The target was a bacterial polymerase beta nucleotidyltransferase domain-containing protein.

Target sequence: MADTQLIEKLRRAAAVFEGTGVLAAYAFGSRITGRPRPDSDCDVGYFRELSAAPDPLPFREEMRLADVLSQAAGVEVDLRDLSDAPLEARGRAVEEGVRLFSGDDVRRVGLERDLLARYHDYKDAFRHMHELRLRSGAGRRTH

Starting binder: GRPRLIRKAYRFVRRQLSDPHSGPYPYPLDPDTFEARFDLDDLTDEDSAERFLRYISRLAEATGNPRVREMLRVLRD

The two are predicted to dock like this:
């Protein structure tokens, strides 16, 4: 069950990302897919604008942002920098998540388009390789 | 507080161990082995937290990962 109040609280607090070098942020995970445990964290992932923020945010600053979001949401927020995360993690956050923040709509749309194209190619390639492995035990025999 | 910082550090290390692009660690721990050594719910316990801090100290020395080093600096404040 998507929690509309949770999302609205997070969107209001997402102003905290302004001026930080964050390009976009998304809520995702069990609280968005509708299967949260009562004490589960809320996953929030963000992407940096790499031309302006090529280095990760300092760990203490990331914790401060997470604390602001957690206080606003009433649940603990697990804040993650997705800029260098594995493709699957990045793609799932954008595809299945709910956008909380956009610092530059043009750059964000470009990010999302490029990422989702690679993510869907990855999923197709992964499914194909998995099917081949399932058949490998009955595969070709060399004479 | 400190318990929240330790939990954040735990989750970060867990994800790094699962990421095939993180490169090899000096002692290869898969994610399941890591969780067998450190239970996230137990990290509120002072002794368990100290064991975890010793582990990430060795991990920082062994890998040279700058993010792990930064986390150690914050956790020791």
């Amino acid at each position: 069950m998507a929690d509309t109040q949770l999302i609205e609280k997070l969107r209001r607090a997402a102003a905290v990302f302004e001026g930080t070098g964050v390009l976009a942020a998304y809520a995702f995970g069990s609280r968005i897919t509708g299967r949260p445990r009562p004490d589960s964290d809320c996953d929030v992932g963000y992407f940096r604008e790499l031309s302006a923020a090529p280095d990760p945010l300092p760990f203490r600053e990331e914790m401060r942002l997470a604390d602001v979001l957690s206080q606003a949401a009433g649940v603990e927020v697990d804040l993650r920098d997705l800029s260098d995360a594995p493709l699957e993690a990045r793609g799932r956050a954008v595809e299945e998540g709910v956008r909380l923040f956009s610092g530059d709509d043009v750059r964000r749309v470009g990010l999302e388009r490029d990422l989702l194209a690679r993510y869907h190619d990855y999923k197709d390639a992964f499914r194909h390789m998995h099917e081949l492995r399932l058949r490998s035990g009955a595969g070709r025999r060399t004479h | 507080g400190r318990p929240r910082l330790i939990r954040k550090a735990y989750r970060f290390v867990r994800r790094q161990l699962s990421d095939p692009h993180s490169g090899p660690y000096p002692y290869p721990l898969d994610p399941d082995t890591f969780e067998a050594r450190f239970d996230l719910d137990d990290l509120t316990d002072e002794d368990s937290a100290e064991r975890f801090l010793r582990y990430i100290s060795r991990l920082a020395e062994a890998t040279g990962n700058p993010r792990v080093r930064e986390m150690l600096r914050v956790l020791r404040d």

All structures and binding outcomes described here were computed, and none was measured in an experiment.

## Variant 1: V74I

V74, in the binder's fourth helix, rested against the target's F59 and R60. Lengthening it to isoleucine was predicted to be damaging. The complex could no longer be modelled with confidence, suggesting that even one extra carbon was awkward here. The starting design remained the running best.

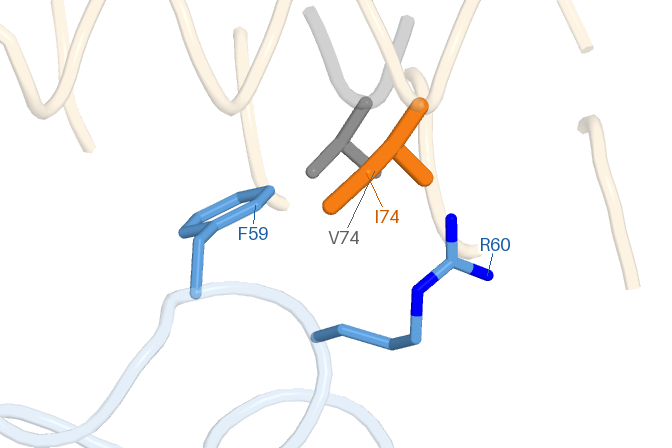
V74I beside the target's F59 and R60, with the old side chain gray, the new one orange and target residues blue. These views use one predicted model apiece and draw its polar contacts as dashes; the text counts only contacts that most of the models share.

## Variant 2: R4N+R15Q+D19N

In the binder's first helix, R4 formed a salt bridge with the target's D67, while R15 paired with D78 and lay against the like-charged R80. The binder's loop residue D19 touched the target's P86. Neutralizing all three was predicted to be damaging, and no reliable binding mode emerged. Lost charge pairing may have contributed, but the substitutions could not be judged separately.

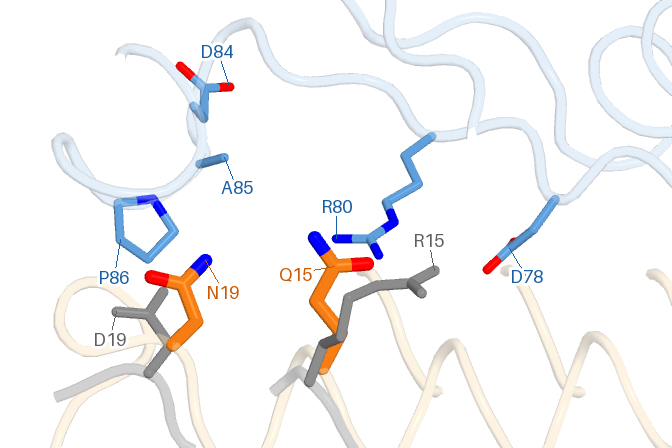
R15Q and D19N, laid onto the earlier design's pose, with the target's D78, R80 and P86.

## Variant 3: E35K

E35, in the binder's second helix, had no lasting contact with the target. Reversing its charge was predicted to be advantageous, and this variant became the running best. The lysine stayed clear of the target too, so the contacts did not explain the gain.

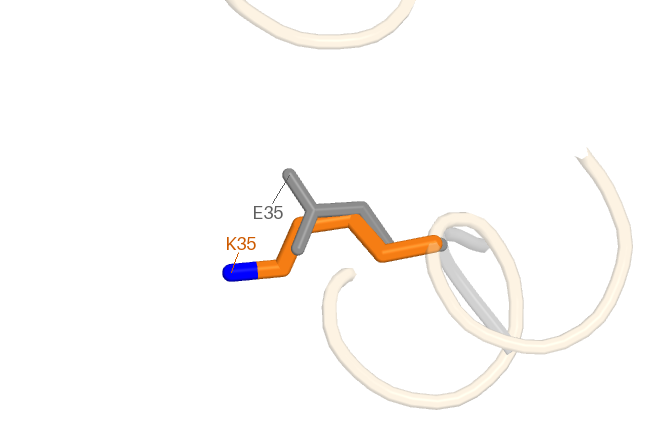
E35K, with no target residue close enough to be drawn.

## Variant 4: K8H+R11L+M71I

In the running best, the binder's K8 lay against the target's F59, E62 and M63, forming a salt bridge with E62 and a hydrogen bond to the L79 backbone. Binder R11 paired with the target's D41 and E76 and touched D78, while binder M71, in the fourth helix, leaned on F59.

The combination was predicted to be advantageous and was carried forward. H8 kept the lysine's contacts with F59, E62 and M63, now hydrogen bonding to E62. L11 retained only the D78 contact, and I71 still met F59. Shorter, less flexible side chains may have fitted well enough to offset the lost salt bridges, though none could be credited alone.

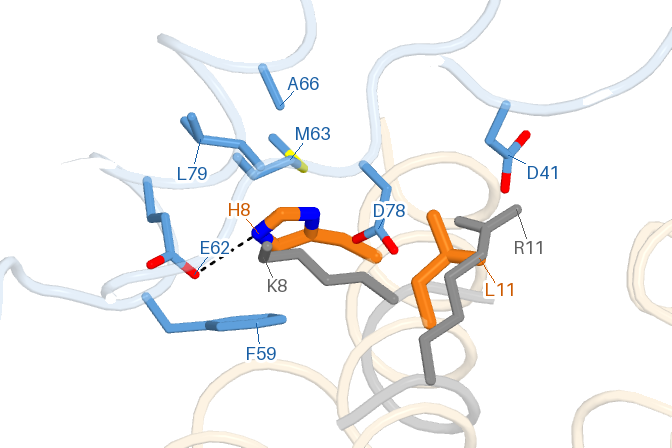
K8H and R11L with target residues including D41, F59, E62, M63 and D78.

## Variant 5: L5F+H21F+R67G

The binder's L5, in the first helix, touched the target's F59 and M63, and its loop residue H21 touched P86. Binder R67, in the fourth helix, lay along F59, paired with E62 and hydrogen bonded to the backbone of L57, all on the target. Together, the substitutions were predicted to be severely damaging, leaving no dependable model of the complex. Crowding by phenylalanine, loss of the arginine and a helix loosened by glycine were all possible causes.

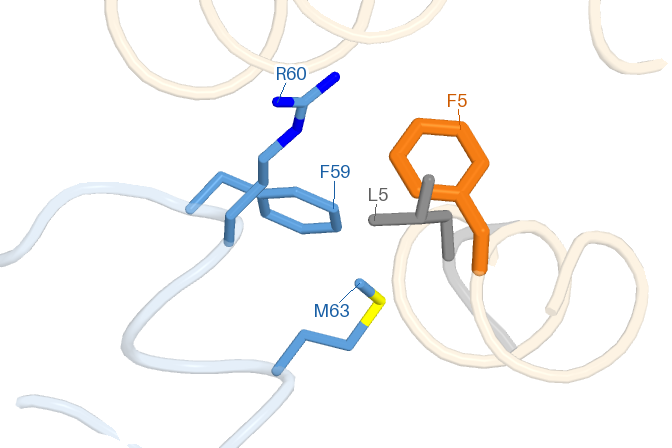
L5F beside the target's F59, R60 and M63.

## Variant 6: R67V

Here only the binder's R67 changed, the residue spanning the target's L57, F59 and E62. Valine was predicted to be highly damaging, and the binder could not be placed reliably. A short hydrocarbon side chain can supply neither a salt bridge nor a hydrogen bond, so the arginine's reach and polar tip probably mattered. Losing them could also have accounted for the previous result.

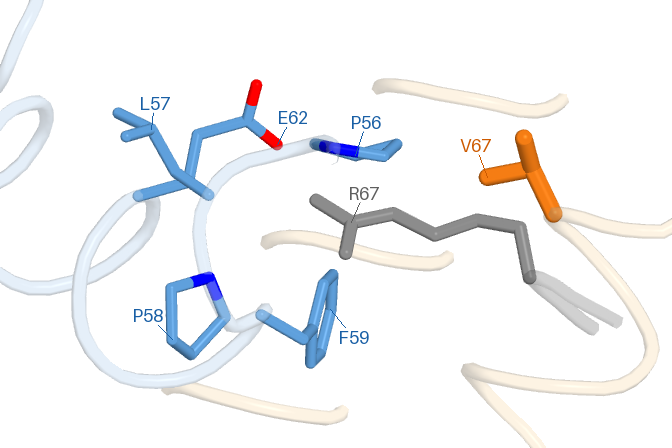
R67V near the target's L57, F59 and E62.

## Variant 7: H8F

The binder's H8 sat among the target's F59, E62 and M63, hydrogen bonded to E62. Exchanging its ring for that of phenylalanine was predicted to be very damaging, and the binding mode became uncertain. Phenylalanine is larger and has no polar group to offer the glutamate, which both lysine and histidine had engaged.

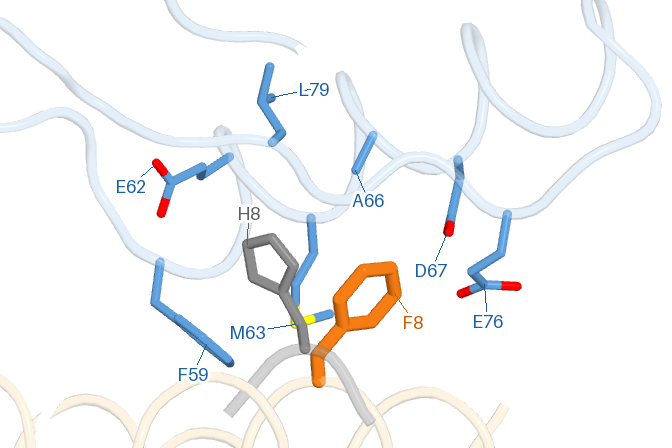
H8F with surrounding target residues, including F59, E62 and M63.

## Variant 8: H8Y

Tyrosine next replaced the binder's H8, against the same target residues F59, E62 and M63. This too was predicted to be severely damaging, with no trustworthy complex. Tyrosine can donate a hydrogen bond, but its hydroxyl sits farther out than histidine's nitrogens, so the site apparently depended on shape as well as polarity.

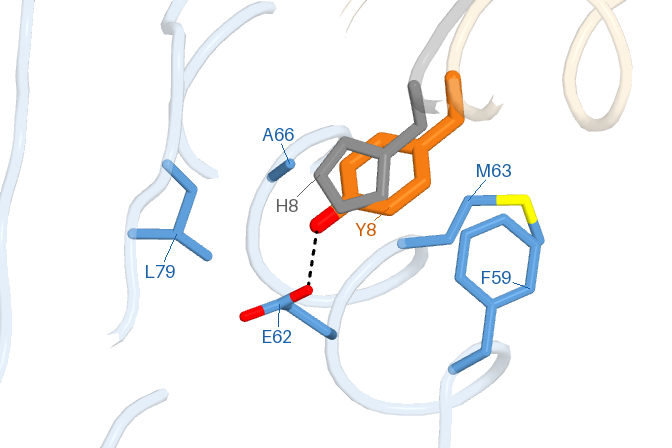
H8Y beside the target's F59, E62, M63, A66 and L79.

## Variant 9: R15Q

The binder's R15 paired with the target's D78 while lying close to the positive R80. Glutamine, now tested alone, was predicted to be strongly damaging, and no convincing placement was found. It may have given up the attraction to D78 without forming a well-positioned hydrogen bond in exchange.

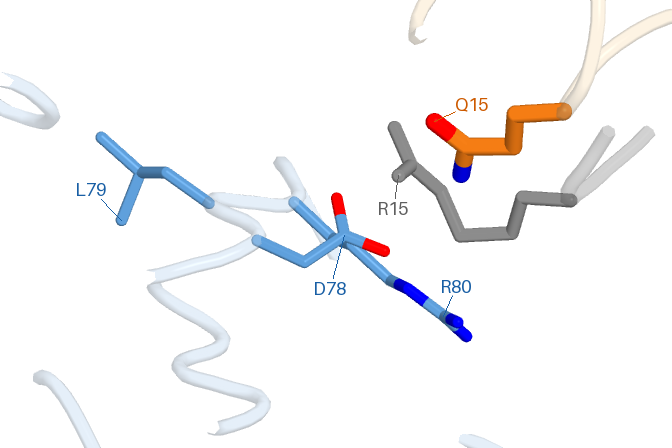
R15Q next to the target's D78, L79 and R80.

## Variant 10: R4S

The binder's R4 now formed salt bridges with the target's D67 and E76. Cutting it back to serine was predicted to be advantageous, giving a new running best. S4 hydrogen bonded to D67 and touched M63, and the binder's A9 gained contact with the target's F59. A small polar residue probably let the first helix settle more snugly while still engaging the aspartate.

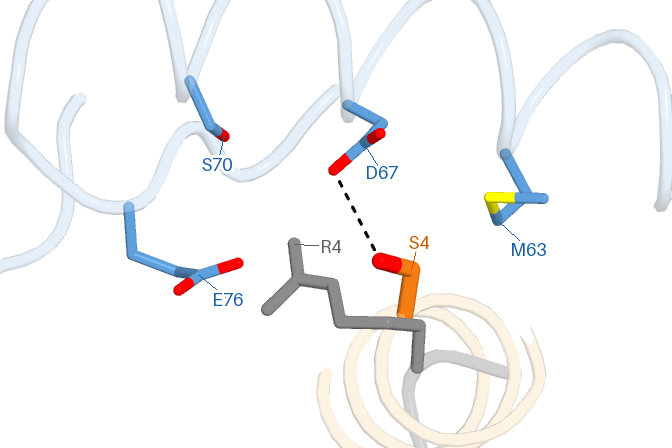
R4S with the target's M63, D67, S70 and E76.

## Variant 11: Y10R

Y10 lay in the binder's first helix without any consistent target contact. Arginine there was predicted to be highly damaging, and the complex lost its well-defined arrangement. Interface contacts offered no explanation, although the tyrosine may have supported the binder's own fold.

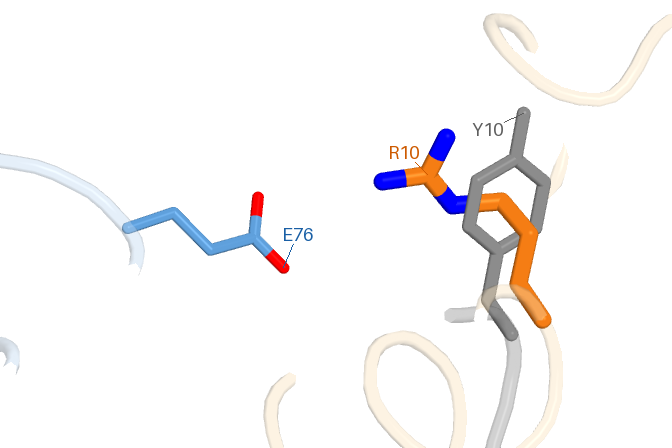
Y10R and the target's E76.

## Variant 12: A9I+R15Y+V74D

The binder's A9 touched the target's F59, its R15 met D78 and R80, and its V74 met F59 and R60. The prediction for this set was severely damaging, with no reliable bound structure. Isoleucine may have crowded F59, aspartate put a charge beside that ring, and tyrosine could not form the salt bridge to D78. Their individual effects were unresolved.

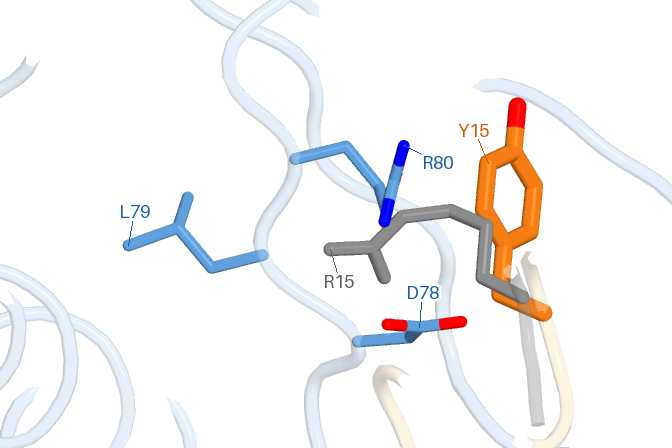
R15Y beside the target's D78, L79 and R80.

## Variant 13: L11N+R15N+Y27A

The binder's L11 touched the target's D78, and its R15 still paired with D78 next to R80. Y27, in a binder loop, had no persistent target contact. These substitutions were together predicted to be advantageous, and the variant became the running best.

N11 hydrogen bonded to the target's E76 and kept contact with D78, while N15 hydrogen bonded to D78 and rested against R80. A27 remained out of contact. Elsewhere on the binder, R7 now lay against the target's E76 and R14 gained a salt bridge to D78.

Short amides plausibly suited this charged surface, offering hydrogen bonds without putting a positive charge beside R80. Arginine was evidently dispensable at binder position 15 in this setting. The contrast with glutamine could have reflected side-chain length or the accompanying substitutions.

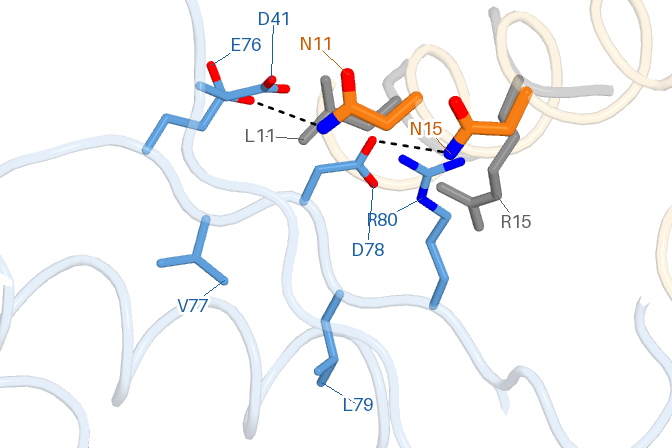
L11N and R15N with target residues including D41, E76, D78 and R80.

## Variant 14: R14H

From the binder's first helix, R14 made salt bridges to the target's D41 and D78. Histidine was predicted to be damaging and was not kept. H14 held no stable contact with the target, presumably because it was too short and too weakly charged to engage the aspartates.

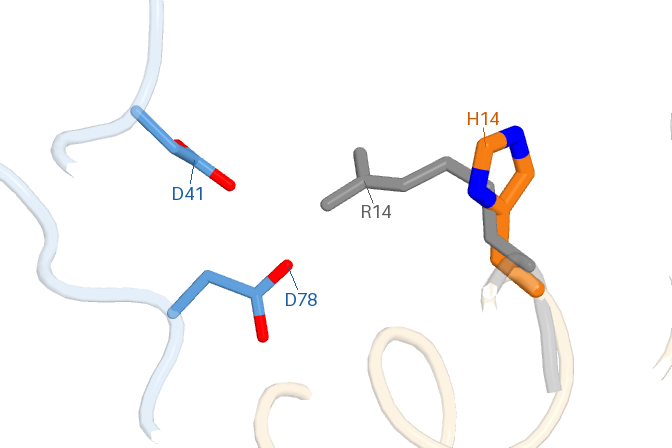
R14H with the target's D41 and D78.

## Variant 15: A9G+S22A+V74I

The binder's A9 and V74 both touched the target's F59, with V74 also meeting R60, while its loop residue S22 made no regular contact. A strongly damaging effect was predicted for the three together. G9 only grazed F59, A22 stayed off the target, and I74 kept both of valine's contacts. Glycine may have weakened the packing and the helix, but V74I had already been unfavorable alone, so the cause remained uncertain.

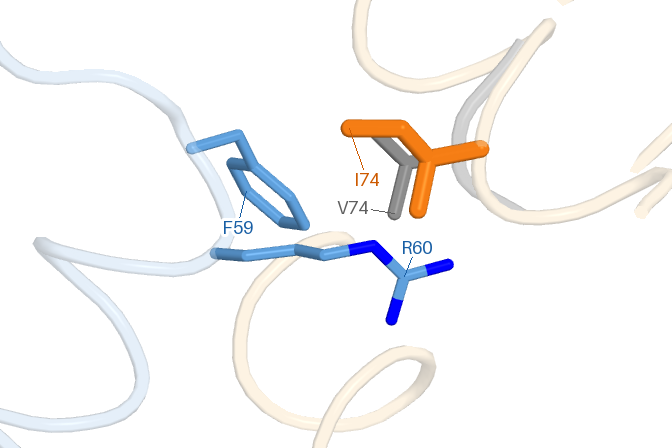
V74I against the target's F59 and R60.

## Variant 16: S4A+H8Y+I71T

The binder's S4 touched the target's M63 and hydrogen bonded to D67, its H8 engaged F59, E62 and M63, and its I71 rested on F59. Changing all three was predicted to be very damaging, and the binder's position became uncertain. Given its earlier effect, H8Y might have sufficed. Alanine also removed the hydroxyl facing D67, and threonine offered F59 less hydrophobic surface.

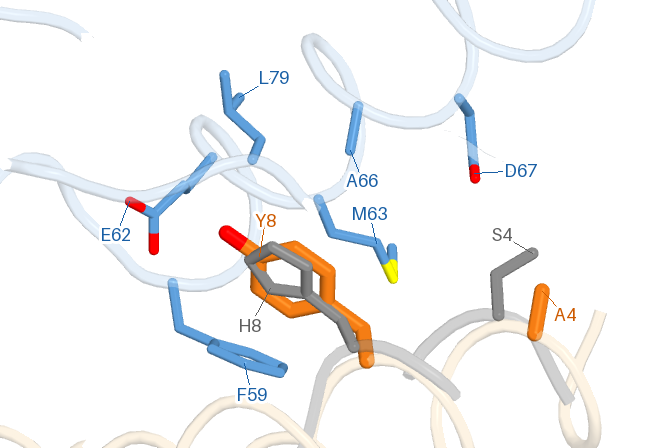
H8Y and S4A with target residues including F59, E62, M63 and D67.

## Variant 17: R7N+H8L+E70I

The binder's R7 formed a salt bridge with the target's E76, and its H8 hydrogen bonded to E62 between F59 and M63. Binder E70, in the fourth helix, touched F59 and hydrogen bonded to its backbone. This variant was predicted to be severely damaging, yielding no credible complex. Each substitution removed a charge pair or hydrogen-bonding group, and any of those losses could have contributed.

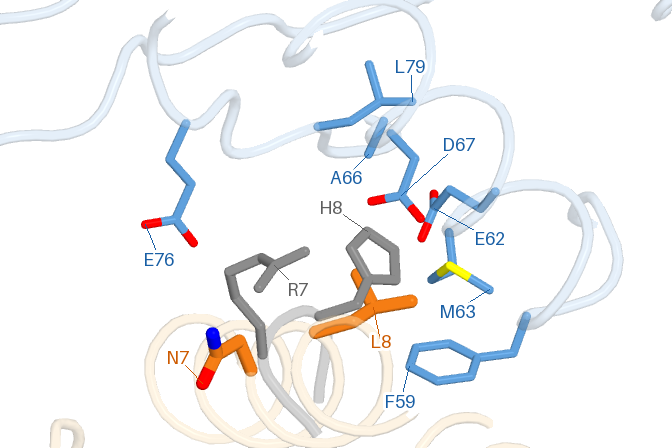
H8L and R7N, laid onto the earlier design's pose, with target residues including F59, E62, M63 and E76.

## Variant 18: D77E

D77, the binder's C-terminal residue, only brushed the target's R60. Glutamate was predicted to be tolerated, with essentially no change, and the running best stayed as it was. The longer side chain did form a salt bridge with R60, but such a pair at a flexible, probably exposed chain end may have been worth little.

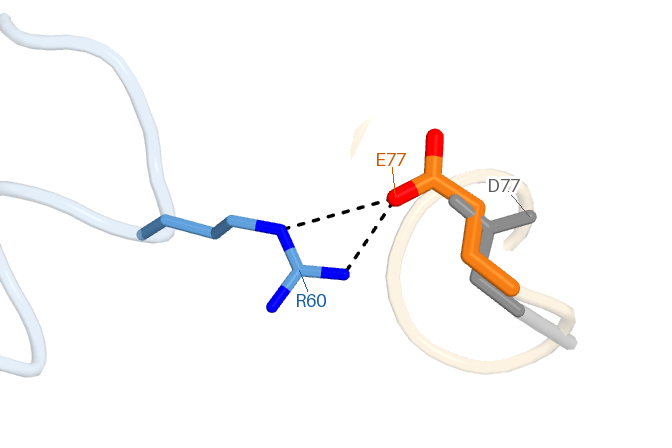
D77E and the target's R60.

## Variant 19: S4Y+H21L+V74F

The binder's S4 met the target's M63 and D67, its H21 touched P86, and its V74 lay against F59 and R60. The combined substitutions were predicted to be highly damaging, and no dependable binding mode remained. Large rings at positions 4 and 74 may have held the binder's helices away from the target, though neither was isolated from H21L.

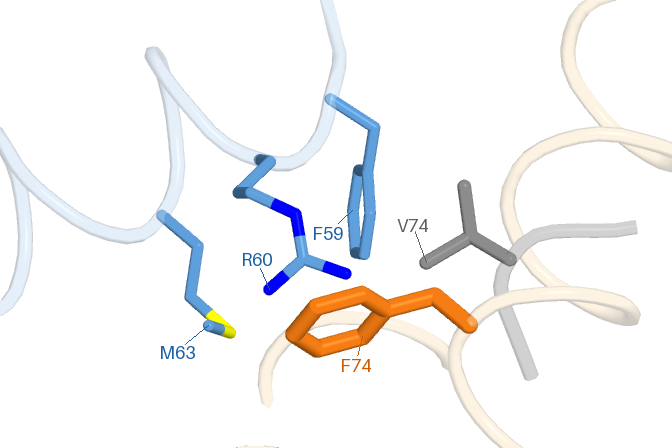
V74F beside the target's F59, R60 and M63.

## The overall best design

Variant 13 was the best overall and was predicted to be far better than the start, with a confidently modelled interface. It carried R4S+K8H+R11N+R15N+Y27A+E35K+M71I.

Final binder: GRPSLIRHAYNFVRNQLSDPHSGPYPAPLDPDTFKARFDLDDLTDEDSAERFLRYISRLAEATGNPRVREILRVLRD

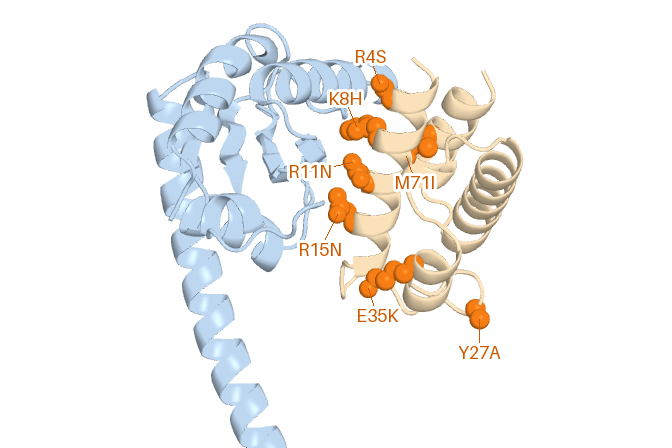
The final complex, with the target pale blue, the binder pale orange and side chains that differ from the start shown as orange spheres.

## What the target wanted

The predictions favored a close fit around the target's F59 and M63, supplied by the binder's first and fourth helices. Binder L5, A9, I71 and V74 provided small to medium hydrophobic side chains against F59, and even isoleucine at 74 was unfavorable. Polar residues bordered this patch. The preferred binder had serine at 4 for the target's D67, histidine at 8 and arginine at 67 for E62, and R67 and E70 reaching the backbone of the target's L57 and F59, respectively.

Along the target's acidic D41, E76 and D78, the predictions favored arginines at binder positions 7 and 14 together with asparagines at 11 and 15, the latter neutral beside the target's R80. Binder H21 added a contact with the target's P86. Apart from S4, H8, R14, R67 and V74, these interface preferences rested on combined substitutions or modelled contacts.

The predictions argued against larger rings at binder position 8, histidine at 14, glutamine at 15, short nonpolar residues at 67 and arginine at 10, even though Y10 made no steady target contact. They also gave little reason to maximize salt bridges, since adding one at the binder's terminus brought no gain and trading those of R4 for a compact hydrogen-bonding serine was advantageous.